# Designing a minibinder for a Komagataeibacter transposase family protein

The target is a transposase family protein from Komagataeibacter, or possibly one domain of it.

Target sequence: MQIEASLRDRSAICPDCHIRTQRIHSLYRRTLSDLPWQGRRVTLRVSSFRLYCNTAGCRRRTFVIPLSDMTVPSGRHTMRLTDLHHYVAHALGGSAGARMAGRLRCPVSADTLIRRLLSRMSGKPSARSPRVLGVDDWAWRRG

Starting minibinder: QYEDYLEELAADLARAAAASGYRDRDVYLVLRVVVRDDDDDDGEVVVAEYDYRYDPDNGRYFRQ

Computed backbone of the complex, before any changes:
Amino acid sequence: MQIEASLRDRSAICPDCHIRTQRIHSLYRRTLSDLPWQGRRVTLRVSSFRLYCNTAGCRRRTFVIPLSDMTVPSGRHTMRLTDLHHYVAHALGGSAGARMAGRLRCPVSADTLIRRLLSRMSGKPSARSPRVLGVDDWAWRRG
Amino acid sequence: QYEDYLEELAADLARAAAASGYRDRDVYLVLRVVVRDDDDDDGEVVVAEYDYRYDPDNGRYFRQ
């Protein structure tokens, strides 16, 4: 099952300089996995505009509307699917969790589930977001 | 059946768009549910379409 979402907005605020622009560069499309619906795998295809930032002194040339609350940065899953995968990883771990997620029609790799679980183990608020779970990356423990 | 699922999804997208600076009266979201025929790669059917519009007075998206 596929859901097409079109953001029809012709203007947006540049993320760097915070000045509004209406100068369209191109059509931008992003594909996300979402929660399954009645045993069907769901794919969401979001279309929006890529816009120019023409502000003098701003280093940004173009931008797209970030969906920051909808997904993690560069993520291919909605936040609500990521939350489901987190619960699966916590209950079942990587390998069994991946088999269960596939059976539920929201497939995810065992490696991704482990990354989700390790990220959630730091789960307390931090002064900055955890970057990457690694042996030497102390920053994710500090929030 | 699709309505509850789609309304939750539309609310999430509208909230994400509002957080990203989509706050004009020209801002609206169209959701199209497309079902693919298993036997035909070109057999896509639009089964639902929803229009959401930004309300600057309340700072919210709502269904038209």

Every structure and binding effect described here is computed rather than measured.

Round 1. After L6V + D26Q + L31H, predicted binding deteriorates. In the starting design, our first reference, the binder's helix residue Leu6 rests on target Ile3, its strand residue Leu31 rests on target Ala5, and its Asp26 only grazes target Asp9. The variant has no reliable pose. Shortening one leucine and swapping the other for a polar ring may weaken a shared hydrophobic patch. The reference stays.

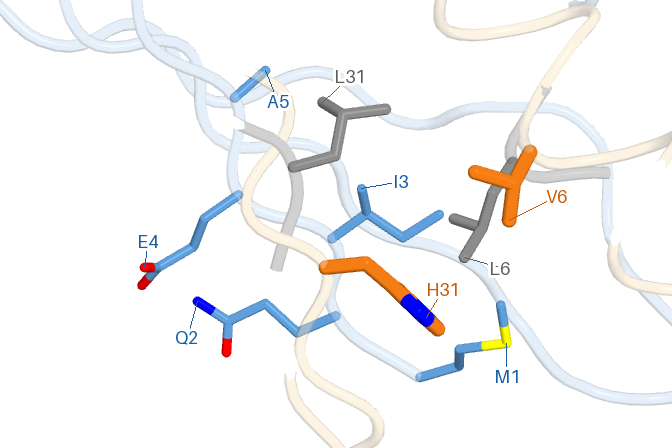
L31H and L6V near target Ile3, Glu4 and Ala5, with old side chains in gray, new ones in orange and target residues in blue. Each close-up shows one of several predicted models, with close polar atoms joined by dashes; the text follows the consensus of the predictions, so the two can differ.

Round 2. In the presence of V35D + D42S, modelled binding appears enhanced. The binder's Val35 hardly reaches target Arg40, whereas aspartate forms a salt bridge with it. Binder position 42 has no lasting contact either way, and the binder's Leu29 picks up target Ala5. The new charge pair is the likeliest explanation, though it is not tested alone. Both edits enter the reference.

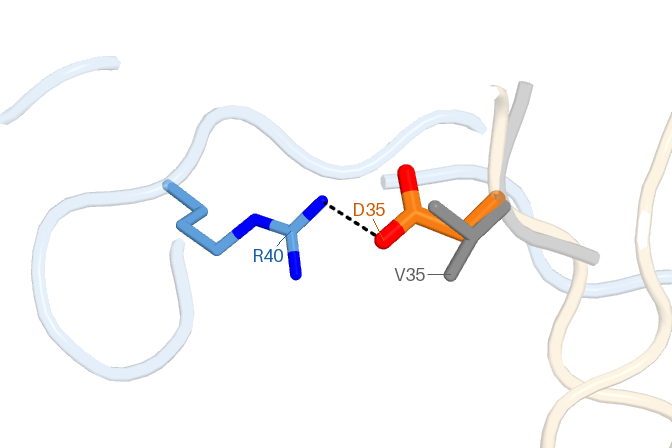
V35D beside target Arg40, with the old binder laid onto the new pose.

Round 3. With Q1D + E8D + R25P in place, binding is predicted to be weaker than for the reference. The binder's Asp8 trades a faint contact with target Arg80 for a salt bridge to target Arg141. However, binder position 1 slips off target Trp37, and Pro25 loses the arginine's hydrogen bond to target Ser11. The binder's Glu44 also gives up a salt bridge to target Arg45. The losses seem to outweigh the gain, and the edits are dropped.

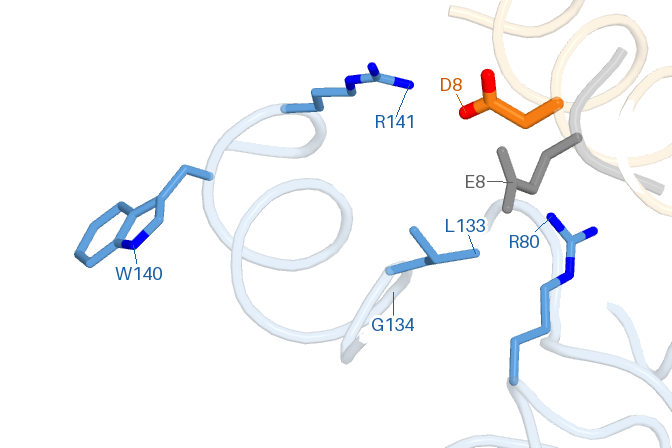
E8D with target Arg80, Trp140 and Arg141.

Round 4. Consider Y5L + A11S, which tends to worsen predicted binding. The binder's Tyr5 does two jobs: its ring lies against target Ile3, Trp37 and Val42, and it hydrogen bonds to target Asp34 and the backbone of Leu35. Leucine, shorter and without a hydroxyl, keeps only Trp37. Binder position 11 has no steady contact before or after, so the missing tyrosine is the probable cause. Neither edit is kept.

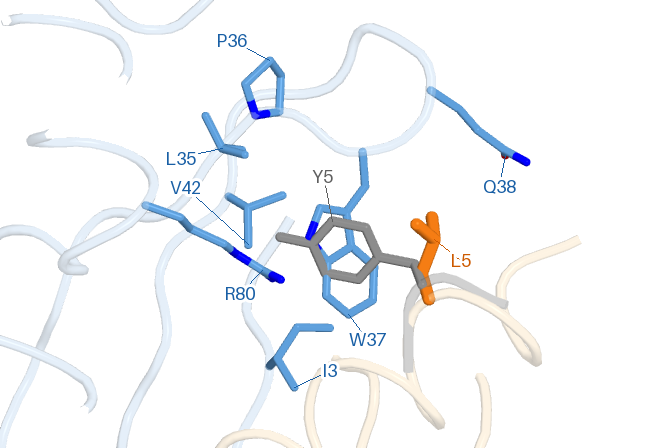
Y5L among target Ile3, Leu35, Trp37 and Val42.

Round 5. With E7L + R32E, the binder's predicted hold on the target loosens sharply, and no dependable pose emerges. In the reference, the binder's Glu7 makes no steady contact, while its Arg32 pairs backbone to backbone with target Glu4. A glutamate there would put two negative charges side by side, which could disturb the strand pairing, although Leu7 may contribute too. The reference stands.

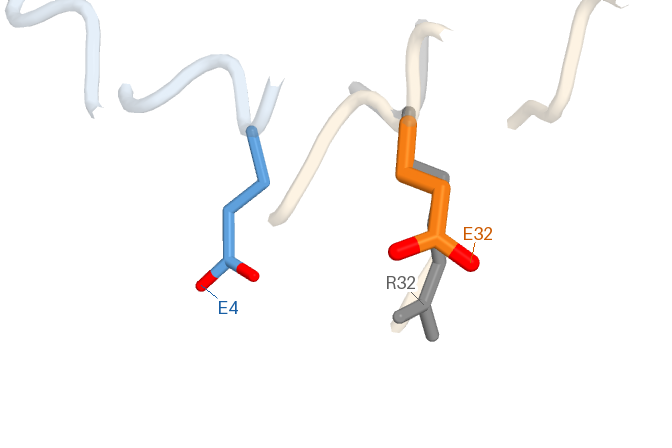
R32E next to target Glu4.

Round 6. Computed engagement of the target by the V30Q + R32N variant persists essentially unchanged. Both binder positions keep their backbone hydrogen bonds, 30 with target Ser6 and 32 with target Glu4. Gln30 adds a hydrogen bond to target Arg8, while contacts with target Trp37 and Ala5 fade elsewhere. Position 32 can apparently manage with a neutral side chain. The pair is not adopted.

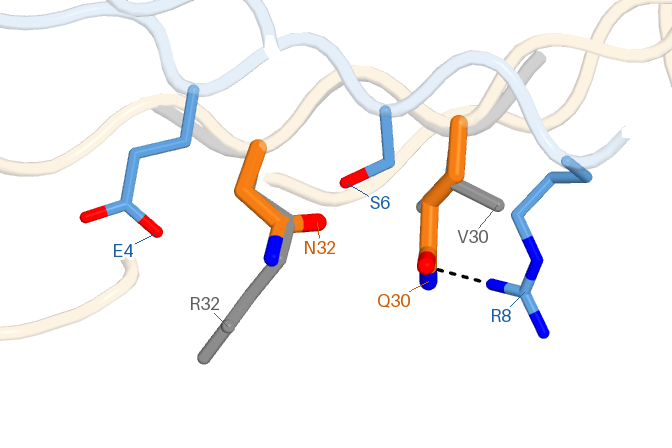
V30Q and R32N along target Glu4, Ser6 and Arg8.

Round 7. After E8S + R25P, predicted binding declines. The binder's Ser8 hydrogen bonds to target Arg80, which the glutamate only brushed, but Pro25 again gives up the bond to target Ser11, and the pose shifts. R25P is shared with round 3, so suspicion falls on the proline, which stiffens the loop and cannot donate a hydrogen bond. Both edits are discarded.

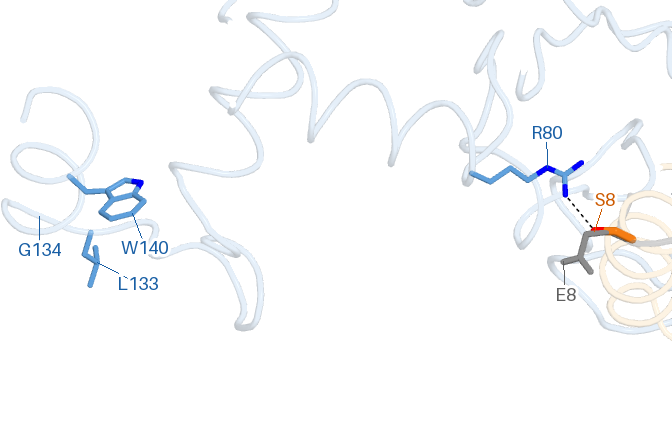
E8S with target Arg80, Leu133 and Trp140.

Round 8. In the presence of E8D + L9V + D24N + L31A, modelled binding appears greatly diminished. The binder's Asp24 and Glu8 have only marginal contacts in the reference. Its Leu9, by contrast, sits against target Ile3 and Leu44, and its Leu31 against target Ala5. The variant yields no trustworthy pose, but shrinking both leucines plausibly hollows out the hydrophobic center of the interface. Nothing carries forward.

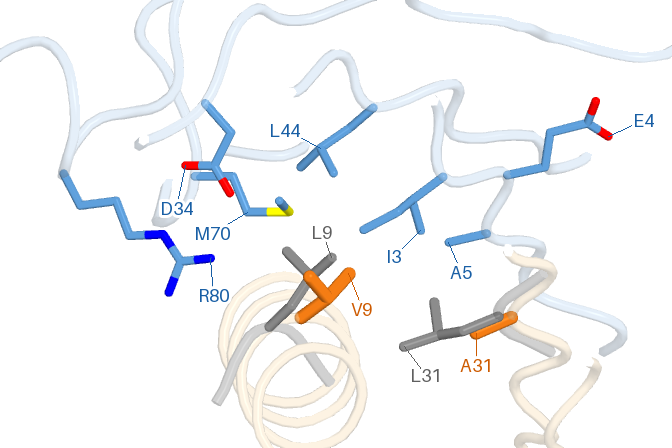
L9V and L31A near target Ile3, Ala5 and Leu44.

Round 9. With E7R + S20I in place, predicted binding is weaker than for the reference. The binder's Ser20 touches target Pro66, and the larger isoleucine also reaches target Ala12, Ile13, Phe63 and Ile65. Yet the pose moves, and the binder's Tyr5 loses its bond to the backbone of target Leu35. Its Arg7 finds no steady partner. Extra bulk at one end of the helix may unseat the other, so the added contacts need not help. The reference is retained.

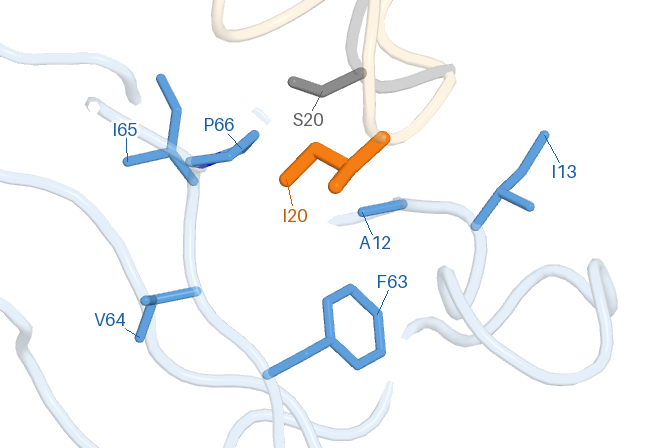
S20I among target Ala12, Ile13, Phe63, Ile65 and Pro66, with the old binder laid onto the new pose.

Round 10. Consider Y22Q + V30T, which tends to improve predicted binding. In the binder's loop, Gln22 keeps the tyrosine's contacts with target Ala12 and Ile65, and also lies against target Ile13 and hydrogen bonds to its backbone. On the binder's strand, Thr30 retains valine's branched shape and adds a hydrogen bond to target Arg8. A similar bond came with no net gain in round 6, which hints that Gln22 matters more. Both edits join the reference.

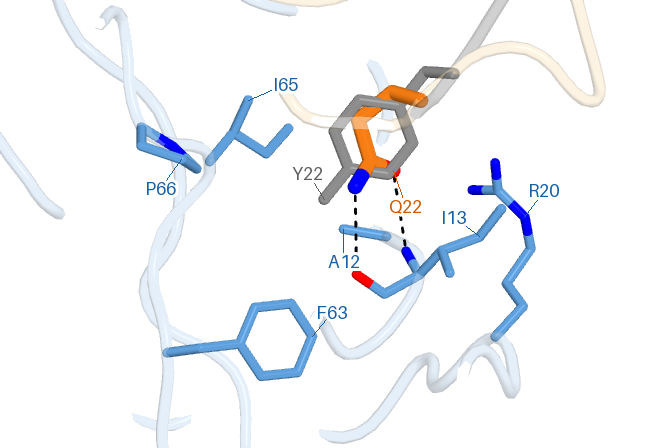
Y22Q beside target Ala12, Ile13 and Ile65.

Round 11. With L9S + L13Y + R25N, the predicted hold on the target loosens. The binder's Leu9 and Leu13 cover target Ile3, Leu44, Val46 and Met70. Of these, the replacements touch only Leu44, through Tyr13. Both instead hydrogen bond to target Arg80, and Tyr13 also to target Asp34. The binder's Asn25 loses the arginine's salt bridge to target Asp9. Polar bonds look like a poor exchange for hydrophobic cover here, and the edits are left behind.

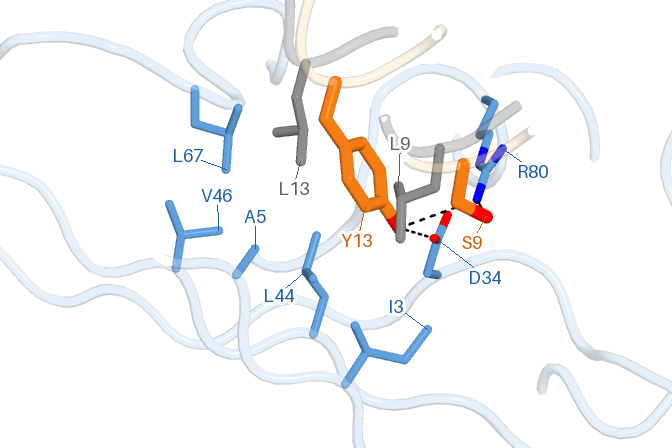
L13Y and L9S with target Ile3, Asp34, Leu44, Val46 and Arg80.

Round 12. Computed engagement by the Y2T + Y5H + G21N variant wanes markedly. The binder's Thr2 stays on target Trp37 and adds a hydrogen bond to target Gln38. Its His5, like the earlier leucine, keeps only Trp37 out of all the tyrosine's partners. The binder's Asn21 makes only glancing contacts, and neighboring Gln22 loses its bond to target Ile13. Damage at both ends of the helix may explain the large drop. The reference holds.

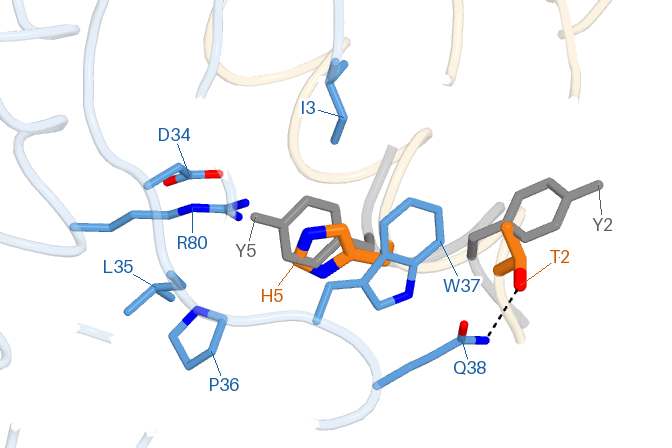
Y5H and Y2T near target Ile3, Asp34, Trp37 and Gln38.

Round 13. After Q1E + Y28L, predicted binding remains comparable. The binder's Leu28 preserves both the backbone pairing and the packing that tyrosine had with target Arg8, so the aromatic ring seems dispensable. At the binder's tip, Glu1 gives up a hydrogen bond to target Gln38 at little apparent cost. The reference is unchanged.

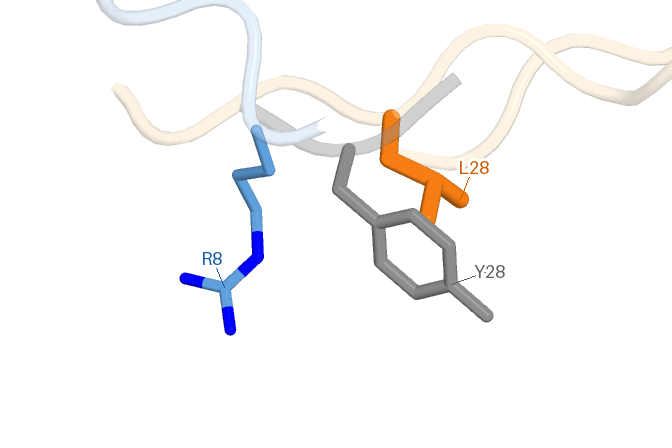
Y28L against target Arg8.

Round 14. In the presence of E8D + S20A + V27S + V34L, modelled binding appears enhanced. The binder's Ser27 gains a hydrogen bond to target Asp9, where valine only grazed target Leu7. Its Ala20 stays on target Pro66, and its Leu34 keeps the contacts with target Gln2 and Glu4. Binder position 8 loses a salt bridge to target Arg80, while the binder's Arg15 gains one to target Asp69. No single edit can be credited, and E8D has also appeared in two weaker variants. All four are carried forward.

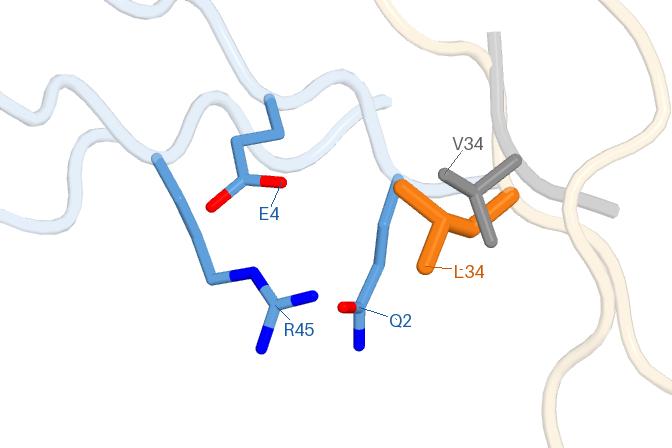
V34L beside target Gln2, Glu4 and Arg45.

Round 15. With E7D + L13F + A17L in place, binding is predicted to be stronger than for the reference. The binder's Leu13 touches only target Met70, whereas phenylalanine spans target Ala5, Val46, Leu67 and Met70. One helical turn along, the binder's Leu17 settles on target Leu7 and Leu67, where alanine had only faint contacts. Its Asp7 has no steady partner. Better filling of this hydrophobic surface probably outweighs losing the salt bridge to target Asp69. Unlike the tyrosine of round 11, Phe13 has no hydroxyl to satisfy. This becomes the reference.

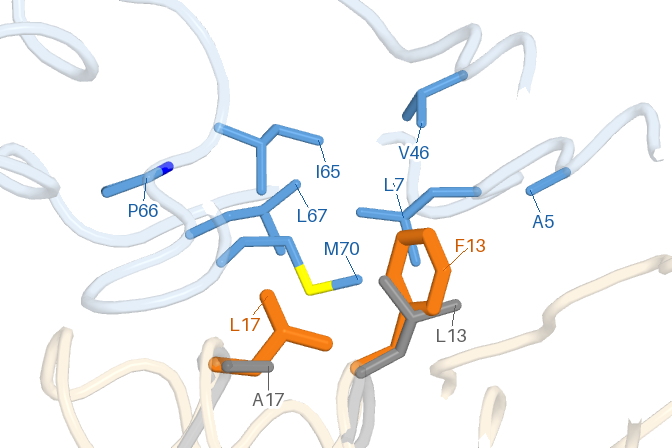
L13F and A17L against target Ala5, Leu7, Val46, Leu67 and Met70.

Round 16. Consider G21W + Q22F + R32T, which tends to worsen predicted binding severely. The binder's Trp21 reaches target Leu7, Val46, Ile65 and Leu67, but Phe22 abandons the glutamine's contacts, including the bond to target Ile13. The binder's Thr32 keeps its backbone pairing with target Glu4 but loses the arginine's salt bridge. Farther away, the binder's Tyr5 loses both hydrogen bonds and its contact with target Ile3, suggesting that the bulky loop disturbs the whole helix. The edits are set aside.

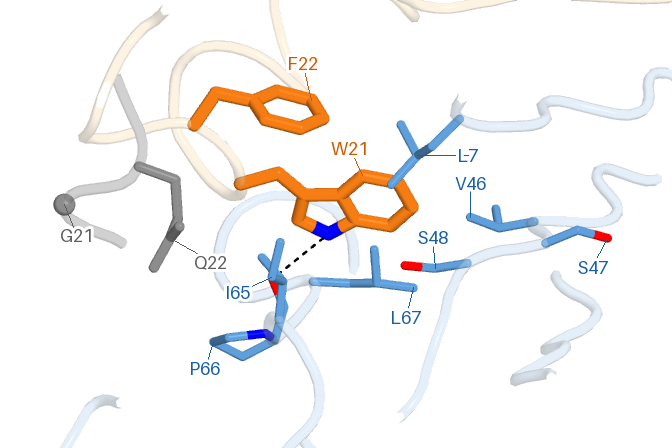
Q22F and G21W near target Leu7, Val46, Ile65 and Leu67.

Round 17. With L9I + D12N + L34V + E44P, the predicted hold on the target is about the same. The binder's Ile9 covers target Ile3 and Leu44 just as leucine does, and its Val34 keeps the backbone pairing with target Gln2. Several polar contacts go with little net effect: binder position 12 with target Arg80, position 44 with target Gln2, and Tyr5 with target Asp34. The reference stays.

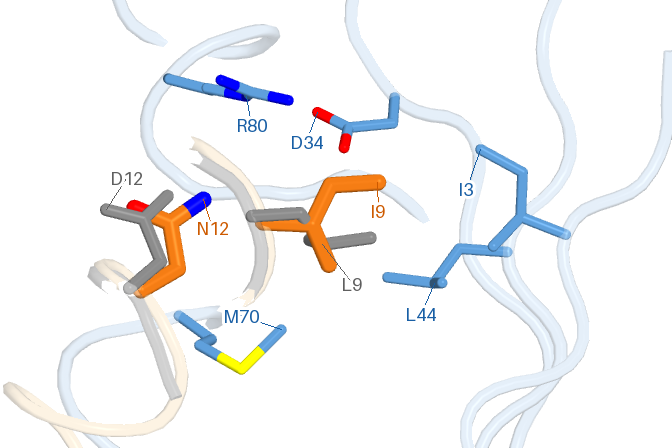
L9I and D12N with target Ile3, Leu44, Met70 and Arg80.

Round 18. Computed engagement by the D12V + E44N variant persists at about the same level. The binder's Val12 still lies on target Met70 and leans on target Arg80 in place of forming a salt bridge. Its Asn44 loses the hydrogen bond to target Gln2. As in the previous round, neither acidic side chain seems essential. These edits are not taken up.

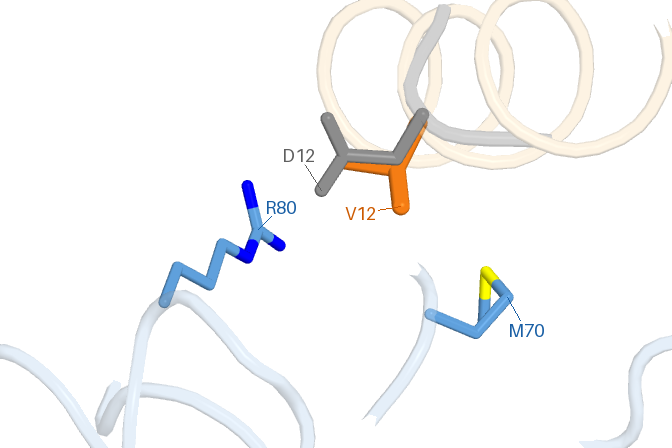
D12V beside target Met70 and Arg80.

The best design overall comes from round 15 and carries E7D + E8D + L13F + A17L + S20A + Y22Q + V27S + V30T + V34L + V35D + D42S. Its modelled interface is confident, and its predicted binding is far better than that of the starting design.

Final minibinder: QYEDYLDDLAADFARALAAAGQRDRDSYLTLRVLDRDDDDDSGEVVVAEYDYRYDPDNGRYFRQ

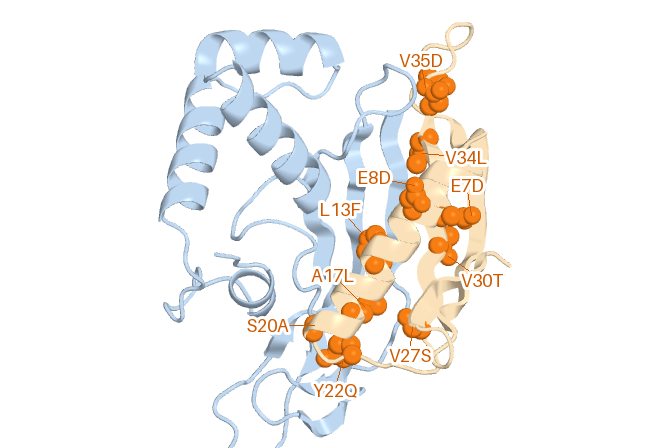
The final complex, with the target in pale blue, the binder in pale orange and side chains that differ from the start as orange spheres.

So what does this target want? The predictions favor a binder strand whose positions 28, 30, 32 and 34 pair with the backbone of target Arg8, Ser6, Glu4 and Gln2, alongside a helix that covers the adjoining hydrophobic surface. On the binder, that means tyrosine at 5, leucine or isoleucine at 9, phenylalanine at 13, and leucines at 6, 17, 29 and 31.

Around the rim, the predictions favor a small binder residue at 20, glycine at 21, glutamine at 22 for the backbone of target Ile13, serine at 27 for target Asp9, and aspartate at 35 for target Arg40. Binder positions 12, 28 and 44 look tolerant of change.

Since the edits came in groups, the warnings are inferences too. The predictions argue against replacing the binder's Tyr5, shrinking its core leucines or making them polar, adding bulk at 20 and 21, placing proline at 25, and putting a negative charge at 32 beside target Glu4.